Fitting an antibody to a helix and strand edge of S-adenosylmethionine decarboxylase

This site on S-adenosylmethionine decarboxylase mixes oily and charged chemistry at close quarters. A helix displays leucines beside an aspartate and a lysine, and the neighboring strands set hydrophobic side chains among acidic ones. An antibody Fv has to cover the nonpolar patches without stranding the charges between them.

The target sequence is: MIYHKHLLVNAKVNNPINTEESGIEFLKNLVNQINMKIIKGPFASYVDAPGNRGLTAIVMIETSHIAFHIWDELDPALIQFDLYTCGQLDLDAVLKTFGSQFDIKEIDWVLFDRESGFVVEAQSS

The starting Fv is: VH: EVQLVESGGGLVQPGGSLRLSCAASGFTLSSYTMHWVRQAPGKGLEWVAYINLRKNKTSYADSVKGRFTISADTSKNTAYLQMNSLRAEDTAVYYCARGPDSKIDPLALGYWGQGTLVTVSS VL: DIQMTQSPSSLSASVGDRVTITCRASQSVRIFLAWYQQKPGKAPKLLIYSADTLQSGVPSRFSGSRSGTDFTLTISSLQPEDFATYYCQQSKNLPLTFGQGTKVEIK

Structure prediction before any mutation:
């Protein structure tokens, strides 16, 4: 069966990831926790430009991708995260991984079923 | 240290009104959801109301909708429950509660006050 | 509304026993399930949230687990201070709903 799941997460955290190595390590761990396989990457780039400092990291997995961006000049830091997959998505594992990795001050998320448009399947309270 | 202290309970006649207060310390009120939960004598727990200041949302149990109003005063770091048209079945200990430190499960009730007794009787 | 069915309503056990309390949700609540302990005359105390995450300061003898819509609170070795009533609560949707409680009595 082919799925069309898209998870979007917006979070504000006190302990952002700000090194390329740590961004890569986070994605490797996340892919393992959701029982998926890396096809390419992860790749990460830190932009060290005043007013726009932050980390971008991305990985291609067997059926999809995961990407995130962190702006660490903000206090708390802002994370934008997206995960698209045509396989099953273990949302609970993603949330647990976020909770264990970050000291979260705010979080909003939505899981879409995208087969026939954008239908909200679940969302944060 | 997170602390919640309820006040304003007492004896009131049916049809009367009371205002409960929940004074918060050790955290900023607007950073967490705040709840009222009640427990009738010898009974279980019943959620009553919630306020989310960040999202500007409130919600109420059907049993109190239209009669109770939850609010907050961020300058006093205090949440309130205005209870109108009180009935005998509203008799309970009223607790205020705050979400847990972790924001993944924001509607769990991480911290509770000591409770304040409301008795509605003739 | 999501209904929470808790069992048993009461139990008696000896110090050192393994105690298991179950809670079933009427529909999926994902991981959004909390467990509380309440002693007579006291406010409830959060033990576990997100189905299996131990609240800070709670002894490690308490644990939670999930199988679909069935949730379990386990006390691995009952202590005298664990005499209390235990409640589950779904934290997925408003209105928040609680199980009816389980009274644990020490023999």
């Amino acid at each position: 069966m082919i799925y069309h799941k898209h998870l979007l997460v917006n979070a504000k955290v006190n302990n952002p990831i700000n090194t390329e190595e740590s961004g890569i390590e986070f994605l490797k761990n996340l892919v393992n926790q959701i029982n998926m396989k890396i096809i390419k990457g992860p790749f990460a780039s830190y932009v060290d430009a005043p007013g726009n400092r932050g980390l971008t990291a991305i990985v291609m997995i067997e059926t999809s991708h995961i990407a995130f961006h962190i702006w660490d000049e903000l206090d708390p830091a802002l994370i934008q995260f997206d995960l698209y997959t045509c396989g099953q998505l273990d949302l609970d594992a993603v949330l647990k991984t976020f909770g264990s990795q970050f000291d979260i001050k705010e979080i909003d998320w939505v899981l879409f079923d995208r087969e026939s448009g954008f239908v909200v399947e679940a969302q944060s309270s | 240290e997170v602390q919640l202290v309820e006040s304003g309970g007492g004896l009131v006649q049916p049809g009367g009104s009371l205002r409960l207060s929940c004074a918060a310390s050790g955290f900023t009120l607007s950073s967490y959801t705040m709840h009222w939960v009640r427990q009738a004598p010898g009974k279980g727990l019943e959620w009553v109301a919630y306020i989310n200041l960040r999202k500007n949302k409130t919600s109420y149990a059907d049993s109190v909708k239209g009669r109770f109003t939850i609010s907050a005063d961020t300058s006093k770091n205090t949440a309130y429950l205005q209870m109108n048209s009180l009935r005998a079945e509203d008799t309970a200990v009223y607790y205020c509660a705050r979400g847990p430190d972790s924001k993944i499960d924001p509607l769990a009730l991480g911290y509770w006050g000591q409770g304040t007794l409301v008795t509605v009787s003739s | 509304d999501i209904q929470m069915t808790q069992s048993p309503s009461s139990l008696s056990a000896s110090v050192g026993d393994r105690v298991t309390i179950t809670c079933r949700a009427s529909q999926s609540v994902r991981i959004f399930l909390a467990w509380y302990q309440q002693k007579p005359g006291k406010a409830p105390k959060l033990l576990i949230y997100s189905a299996d995450t131990l609240q800070s300061g709670v002894p490690s003898r308490f644990s939670g687990s999930r199988s679909g819509t069935d949730f379990t609170l386990t006390i691995s070795s009952l202590q005298p201070e664990d005499f209390a009533t235990y409640y589950c609560q779904q934290s997925k949707n408003l209105p928040l709903t609680f199980g009816q409680g389980t009274k644990v009595e020490i023999k």

Numbering runs sequentially along each chain rather than following an antibody scheme. All structures and outcomes here are computed, with no measured affinities behind them.

In the starting model, light-chain R30, I31, D52 and R66 gather around the target helix at L91, D92 and K96. Heavy-chain R54 and K55 pair with target E106 and D108, while heavy-chain K103 and I104 lie against the end of the helix and the stretch after it. This design is the first template, and each variant is compared with the template of the moment.

The complex formed with light-chain N93->T is likely no different in strength from the template's. Neither side chain at this CDR-L3 position keeps a steady contact with the target, so exchanging one small polar group for another probably has little to disturb. The template keeps asparagine.

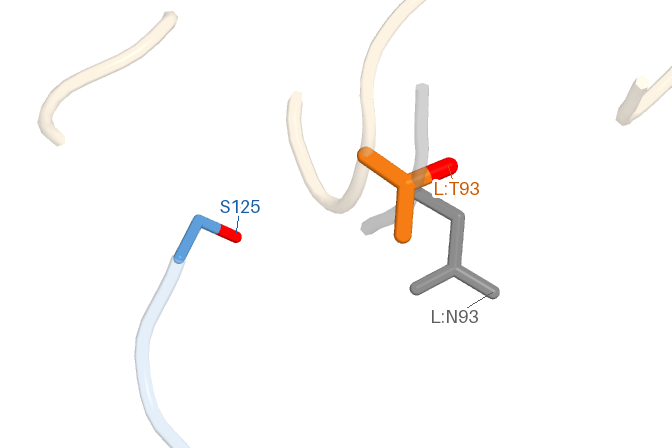
Light-chain N93->T near target S125, with the old side chain gray, the new one orange and the target blue. These views use one predicted model apiece and draw its polar contacts as dashes; the description keeps to bonds found in a majority of the models.

The paired substitutions heavy-chain R54->F and light-chain R30->L sharply reduce predicted affinity. In the template, the CDR-H2 arginine forms salt bridges with target E106 and D108, and the CDR-L1 arginine rests on target L91 while bridging to D92 and E121. The variant has no reliable docking. Hydrophobic replacements plausibly leave those acids without partners, but the cost cannot be divided between the changes. Both are dropped.

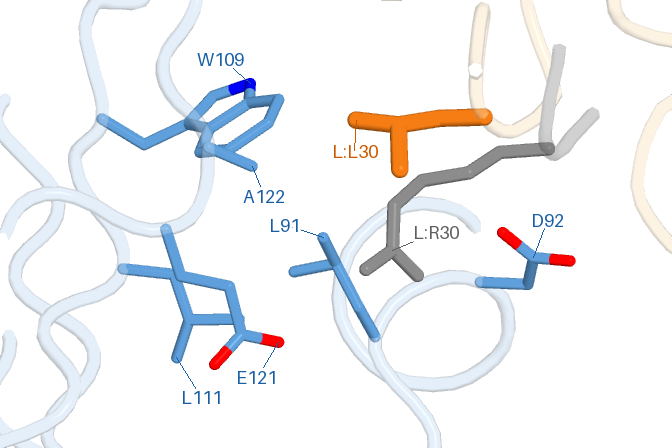
Light-chain R30->L with target L91, D92, W109, L111, E121 and A122.

Against the target, light-chain I31->Y makes for a much worse predicted binder. The CDR-L1 isoleucine sits against target D92 and K96, one helical turn apart. With tyrosine the complex cannot be placed with confidence, which suggests that a broad, rigid ring fits poorly so close to the helix. Isoleucine stays.

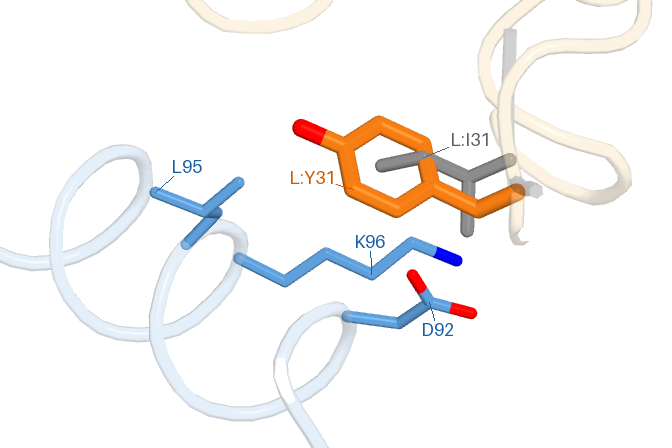
Light-chain I31->Y with target D92, L95 and K96.

Should light-chain I31->V be adopted, the target is expected to be held far more weakly. Valine is only one carbon smaller, yet no dependable pose emerges. It may be too short to preserve isoleucine's contact with target D92 and K96, so the position seems sensitive to reach as well as bulk. The change is rejected.

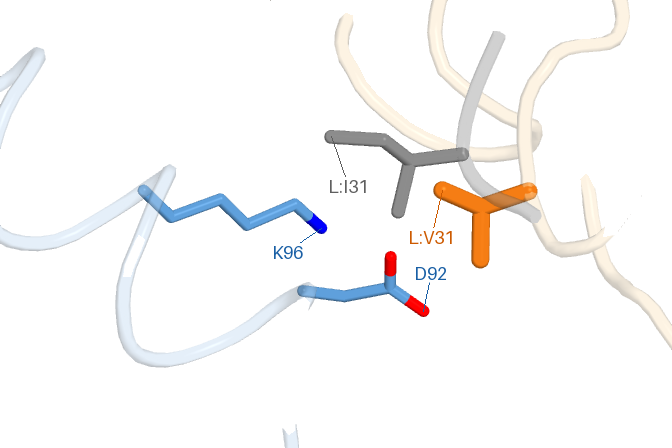
Light-chain I31->V with target D92 and K96.

As a result of light-chain K92->G, predicted affinity roughly holds. This CDR-L3 lysine makes a backbone hydrogen bond to target S125, the last residue of the chain shown, whereas glycine makes no lasting contact. Both the bond and the charge appear dispensable, but nothing is gained and the template stands.

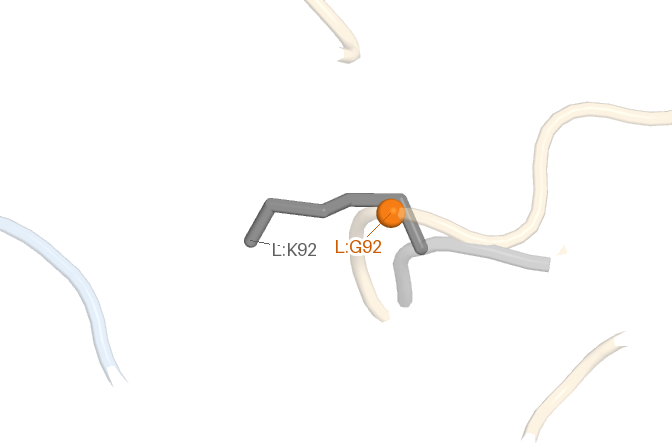
Light-chain K92->G, with no target residue close enough to draw.

There is reason to expect that light-chain R30->K makes binding much weaker. The charge is preserved, but the arginine's contacts with target L91, D92 and E121 give way to an uncertain pose. Positive charge alone is apparently insufficient. Arginine's longer side chain and flat end probably combine packing and hydrogen bonding in a way that lysine cannot. The lysine is discarded.

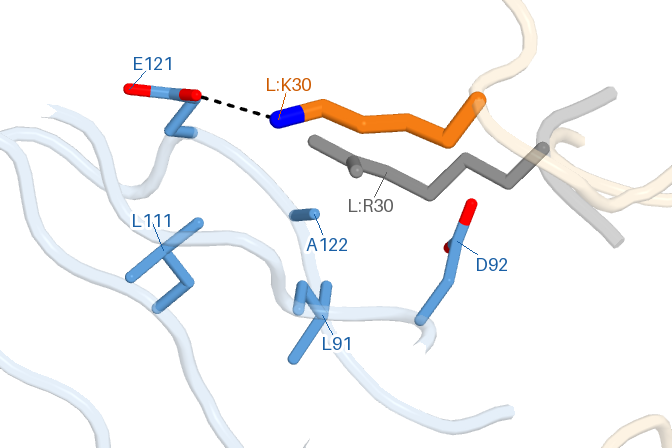
Light-chain R30->K with target L91, D92, L111, E121 and A122.

With light-chain I31->L and K92->E together, the complex is likely about as tight as the template's. Leucine still lies against target D92 and K96 and adds a backbone hydrogen bond to D92, while glutamate merely grazes target S125. The effects could offset each other, though the earlier glycine suggests that light-chain position 92 matters little and that leucine is simply tolerated. Neither is kept.

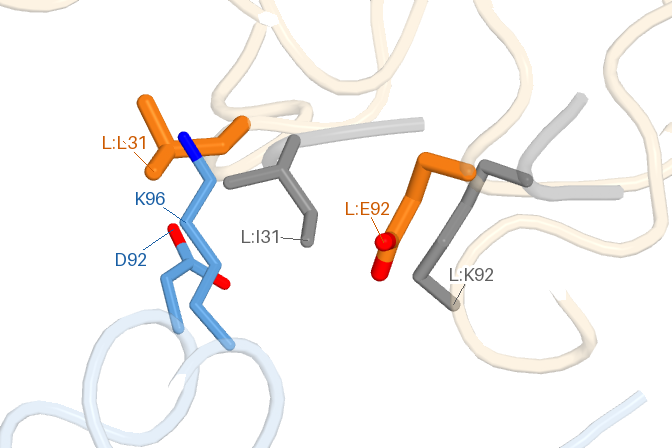
Light-chain I31->L and K92->E, with target D92 and K96.

The heavy-chain L107->R substitution is essentially neutral for predicted affinity. The CDR-H3 leucine touches target S125, and arginine keeps that contact while adding a hydrogen bond. Such a bond at a chain end may be worth little more than the bonds to water it replaces. Leucine remains.

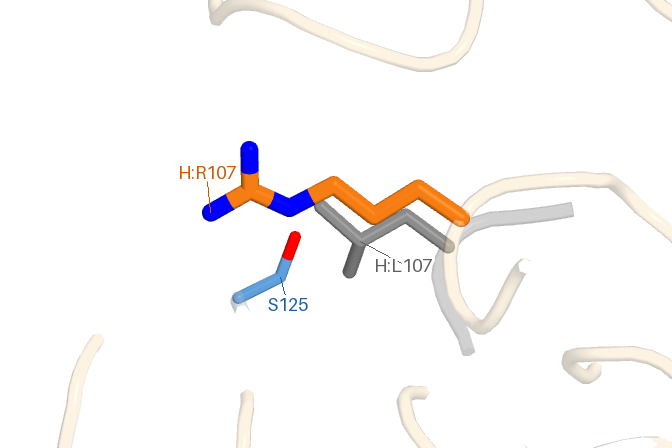
Heavy-chain L107->R with target S125.

Against the target, light-chain L94->P makes for a better predicted binder. Neither residue is in steady contact with the target, so the contacts do not explain the gain. Proline restricts the backbone and might steady CDR-L3 in a useful shape. This variant becomes the template.

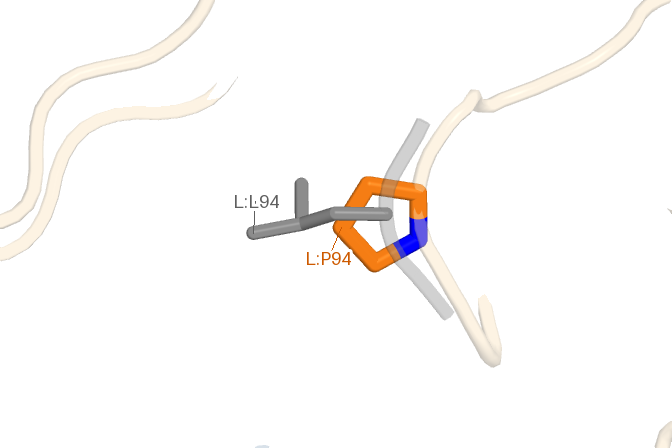
Light-chain L94->P, with no target residue close enough to draw.

Should heavy-chain L107->K be adopted, the model has the target held far more weakly. Lysine keeps leucine's contact with target S125 and adds a hydrogen bond, just as arginine does on the earlier template. Neither contacts nor charge account for their different outcomes. The change is set aside.

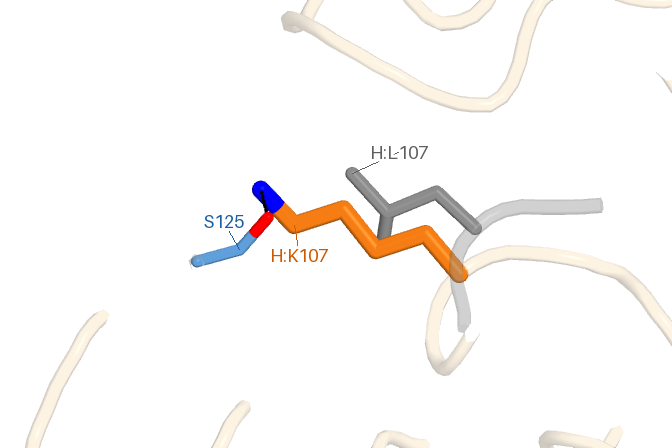
Heavy-chain L107->K with target S125.

As a result of light-chain I31->M, predicted affinity increases. Methionine retains isoleucine's contacts with target D92 and K96, makes a backbone hydrogen bond to D92, and extends to target L95. Around it, heavy-chain I104 now meets target K96 and light-chain F32 meets target W109, although light-chain R30 loses its salt bridge to target D92. Leucine makes that backbone bond too, without an evident gain, so the likelier explanation is a long, flexible side chain that follows the helix to L95. Methionine joins the proline in the template.

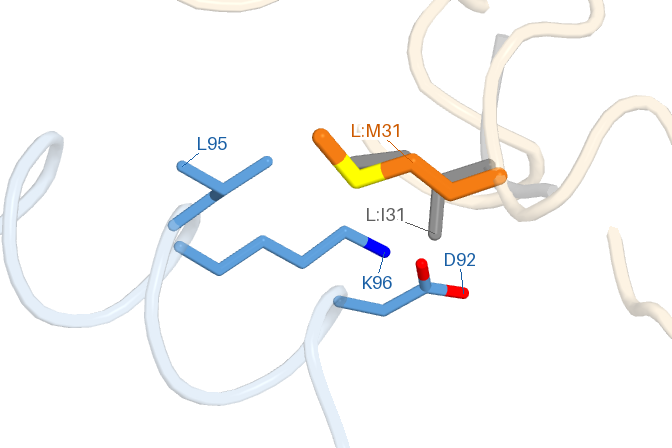
Light-chain I31->M with target D92, L95 and K96.

There is reason to expect that heavy-chain L107->F makes binding much weaker. The ring touches target S125 as leucine does, but heavy-chain I104 loses contact with target K96, and light-chain K92 loses its backbone bond to target S125. The rigid bulk may nudge the surrounding loops out of position. The template is unchanged.

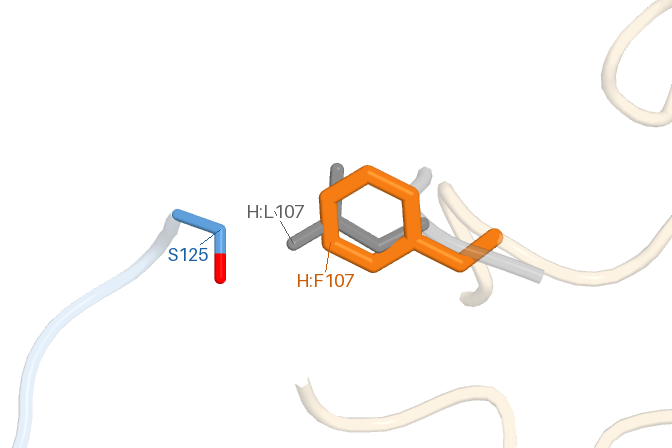
Heavy-chain L107->F with target S125.

The complex bearing heavy-chain L107->I is likely far looser than the template's. Where leucine rests on target S125, its isomer yields no trustworthy pose. Branching next to the backbone might disturb CDR-H3, though the one contact explains little of this position's sensitivity. Leucine is retained.

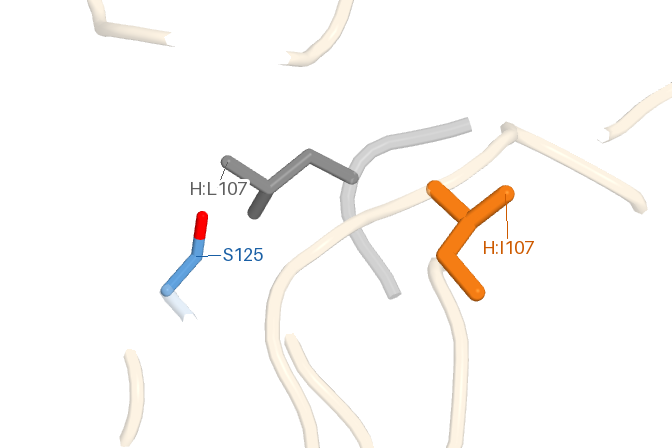
Heavy-chain L107->I laid onto the earlier design's pose, with target S125.

The paired substitutions heavy-chain P100->G and light-chain R30->Y enhance predicted affinity. The heavy-chain position, in CDR-H3, has no persistent target contact before or after, so any effect of glycine's flexibility is presumably indirect. Tyrosine keeps arginine's contact with target L91, adds A122, and exchanges the salt bridge to E121 for a hydrogen bond. Light-chain F32 also reaches target L95, while heavy-chain K103 loses its hydrogen bond to the backbone of target K105. A flat ring with a polar tip seems well suited to a nonpolar patch bordered by an acid, but neither change is tested alone. Both enter the template.

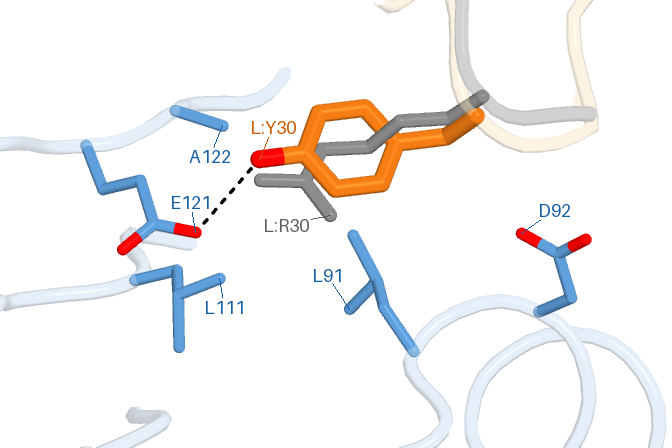
Light-chain R30->Y with target L91, D92, L111, E121 and A122.

Against the target, light-chain Y30->D makes for a much worse predicted binder. Aspartate only brushes target L91, D92 and A122, and the hydrogen bond to E121 disappears. Losing the ring and bringing a negative charge near two target acids probably both hurt. Tyrosine stays.

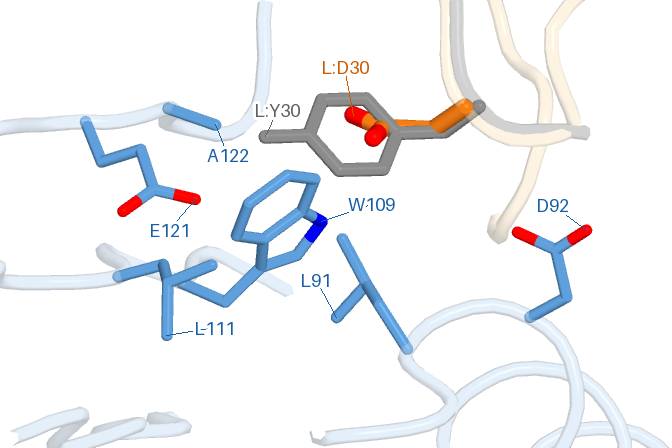
Light-chain Y30->D with target L91, D92, W109, L111, E121 and A122.

The best design overall carries heavy-chain P100->G and light-chain R30->Y, I31->M and L94->P. It is predicted to bind far better than the start, with a confidently modelled interface.

Its sequence is: VH: EVQLVESGGGLVQPGGSLRLSCAASGFTLSSYTMHWVRQAPGKGLEWVAYINLRKNKTSYADSVKGRFTISADTSKNTAYLQMNSLRAEDTAVYYCARGGDSKIDPLALGYWGQGTLVTVSS VL: DIQMTQSPSSLSASVGDRVTITCRASQSVYMFLAWYQQKPGKAPKLLIYSADTLQSGVPSRFSGSRSGTDFTLTISSLQPEDFATYYCQQSKNPPLTFGQGTKVEIK

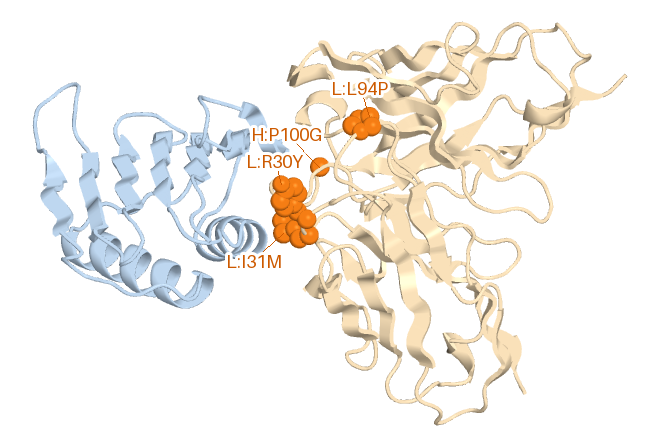
The whole final complex, with the target pale blue, the binder pale orange and side chains that differ from the start as orange spheres.

The predictions favor close coverage of the target helix by CDR-L1. Light-chain position 30 does well with a long, flat side chain that lies on target L91 and donates a hydrogen bond to E121, as tyrosine does in the best design. Position 31 favors methionine, spanning target D92, L95 and K96, with light-chain F32 alongside on target L95 and W109. Heavy-chain I104 and K103 extend the packing over target G99, I104 and K105.

Around this core, the models retain complementary charges, though none is tested individually: light-chain D52 with target K96, light-chain R66 with target D92, and heavy-chain R54 and K55 with target E106 and D108. They also favor proline at light-chain 94 and, at least alongside the tyrosine, glycine at heavy-chain 100. Extra hydrogen bonds to target S125 bring no predicted benefit. The residues to avoid are lysine or aspartate at light-chain 30, valine or tyrosine at light-chain 31, and lysine, phenylalanine or isoleucine in place of heavy-chain L107, along with hydrophobic replacement of heavy-chain R54 and light-chain R30 at once.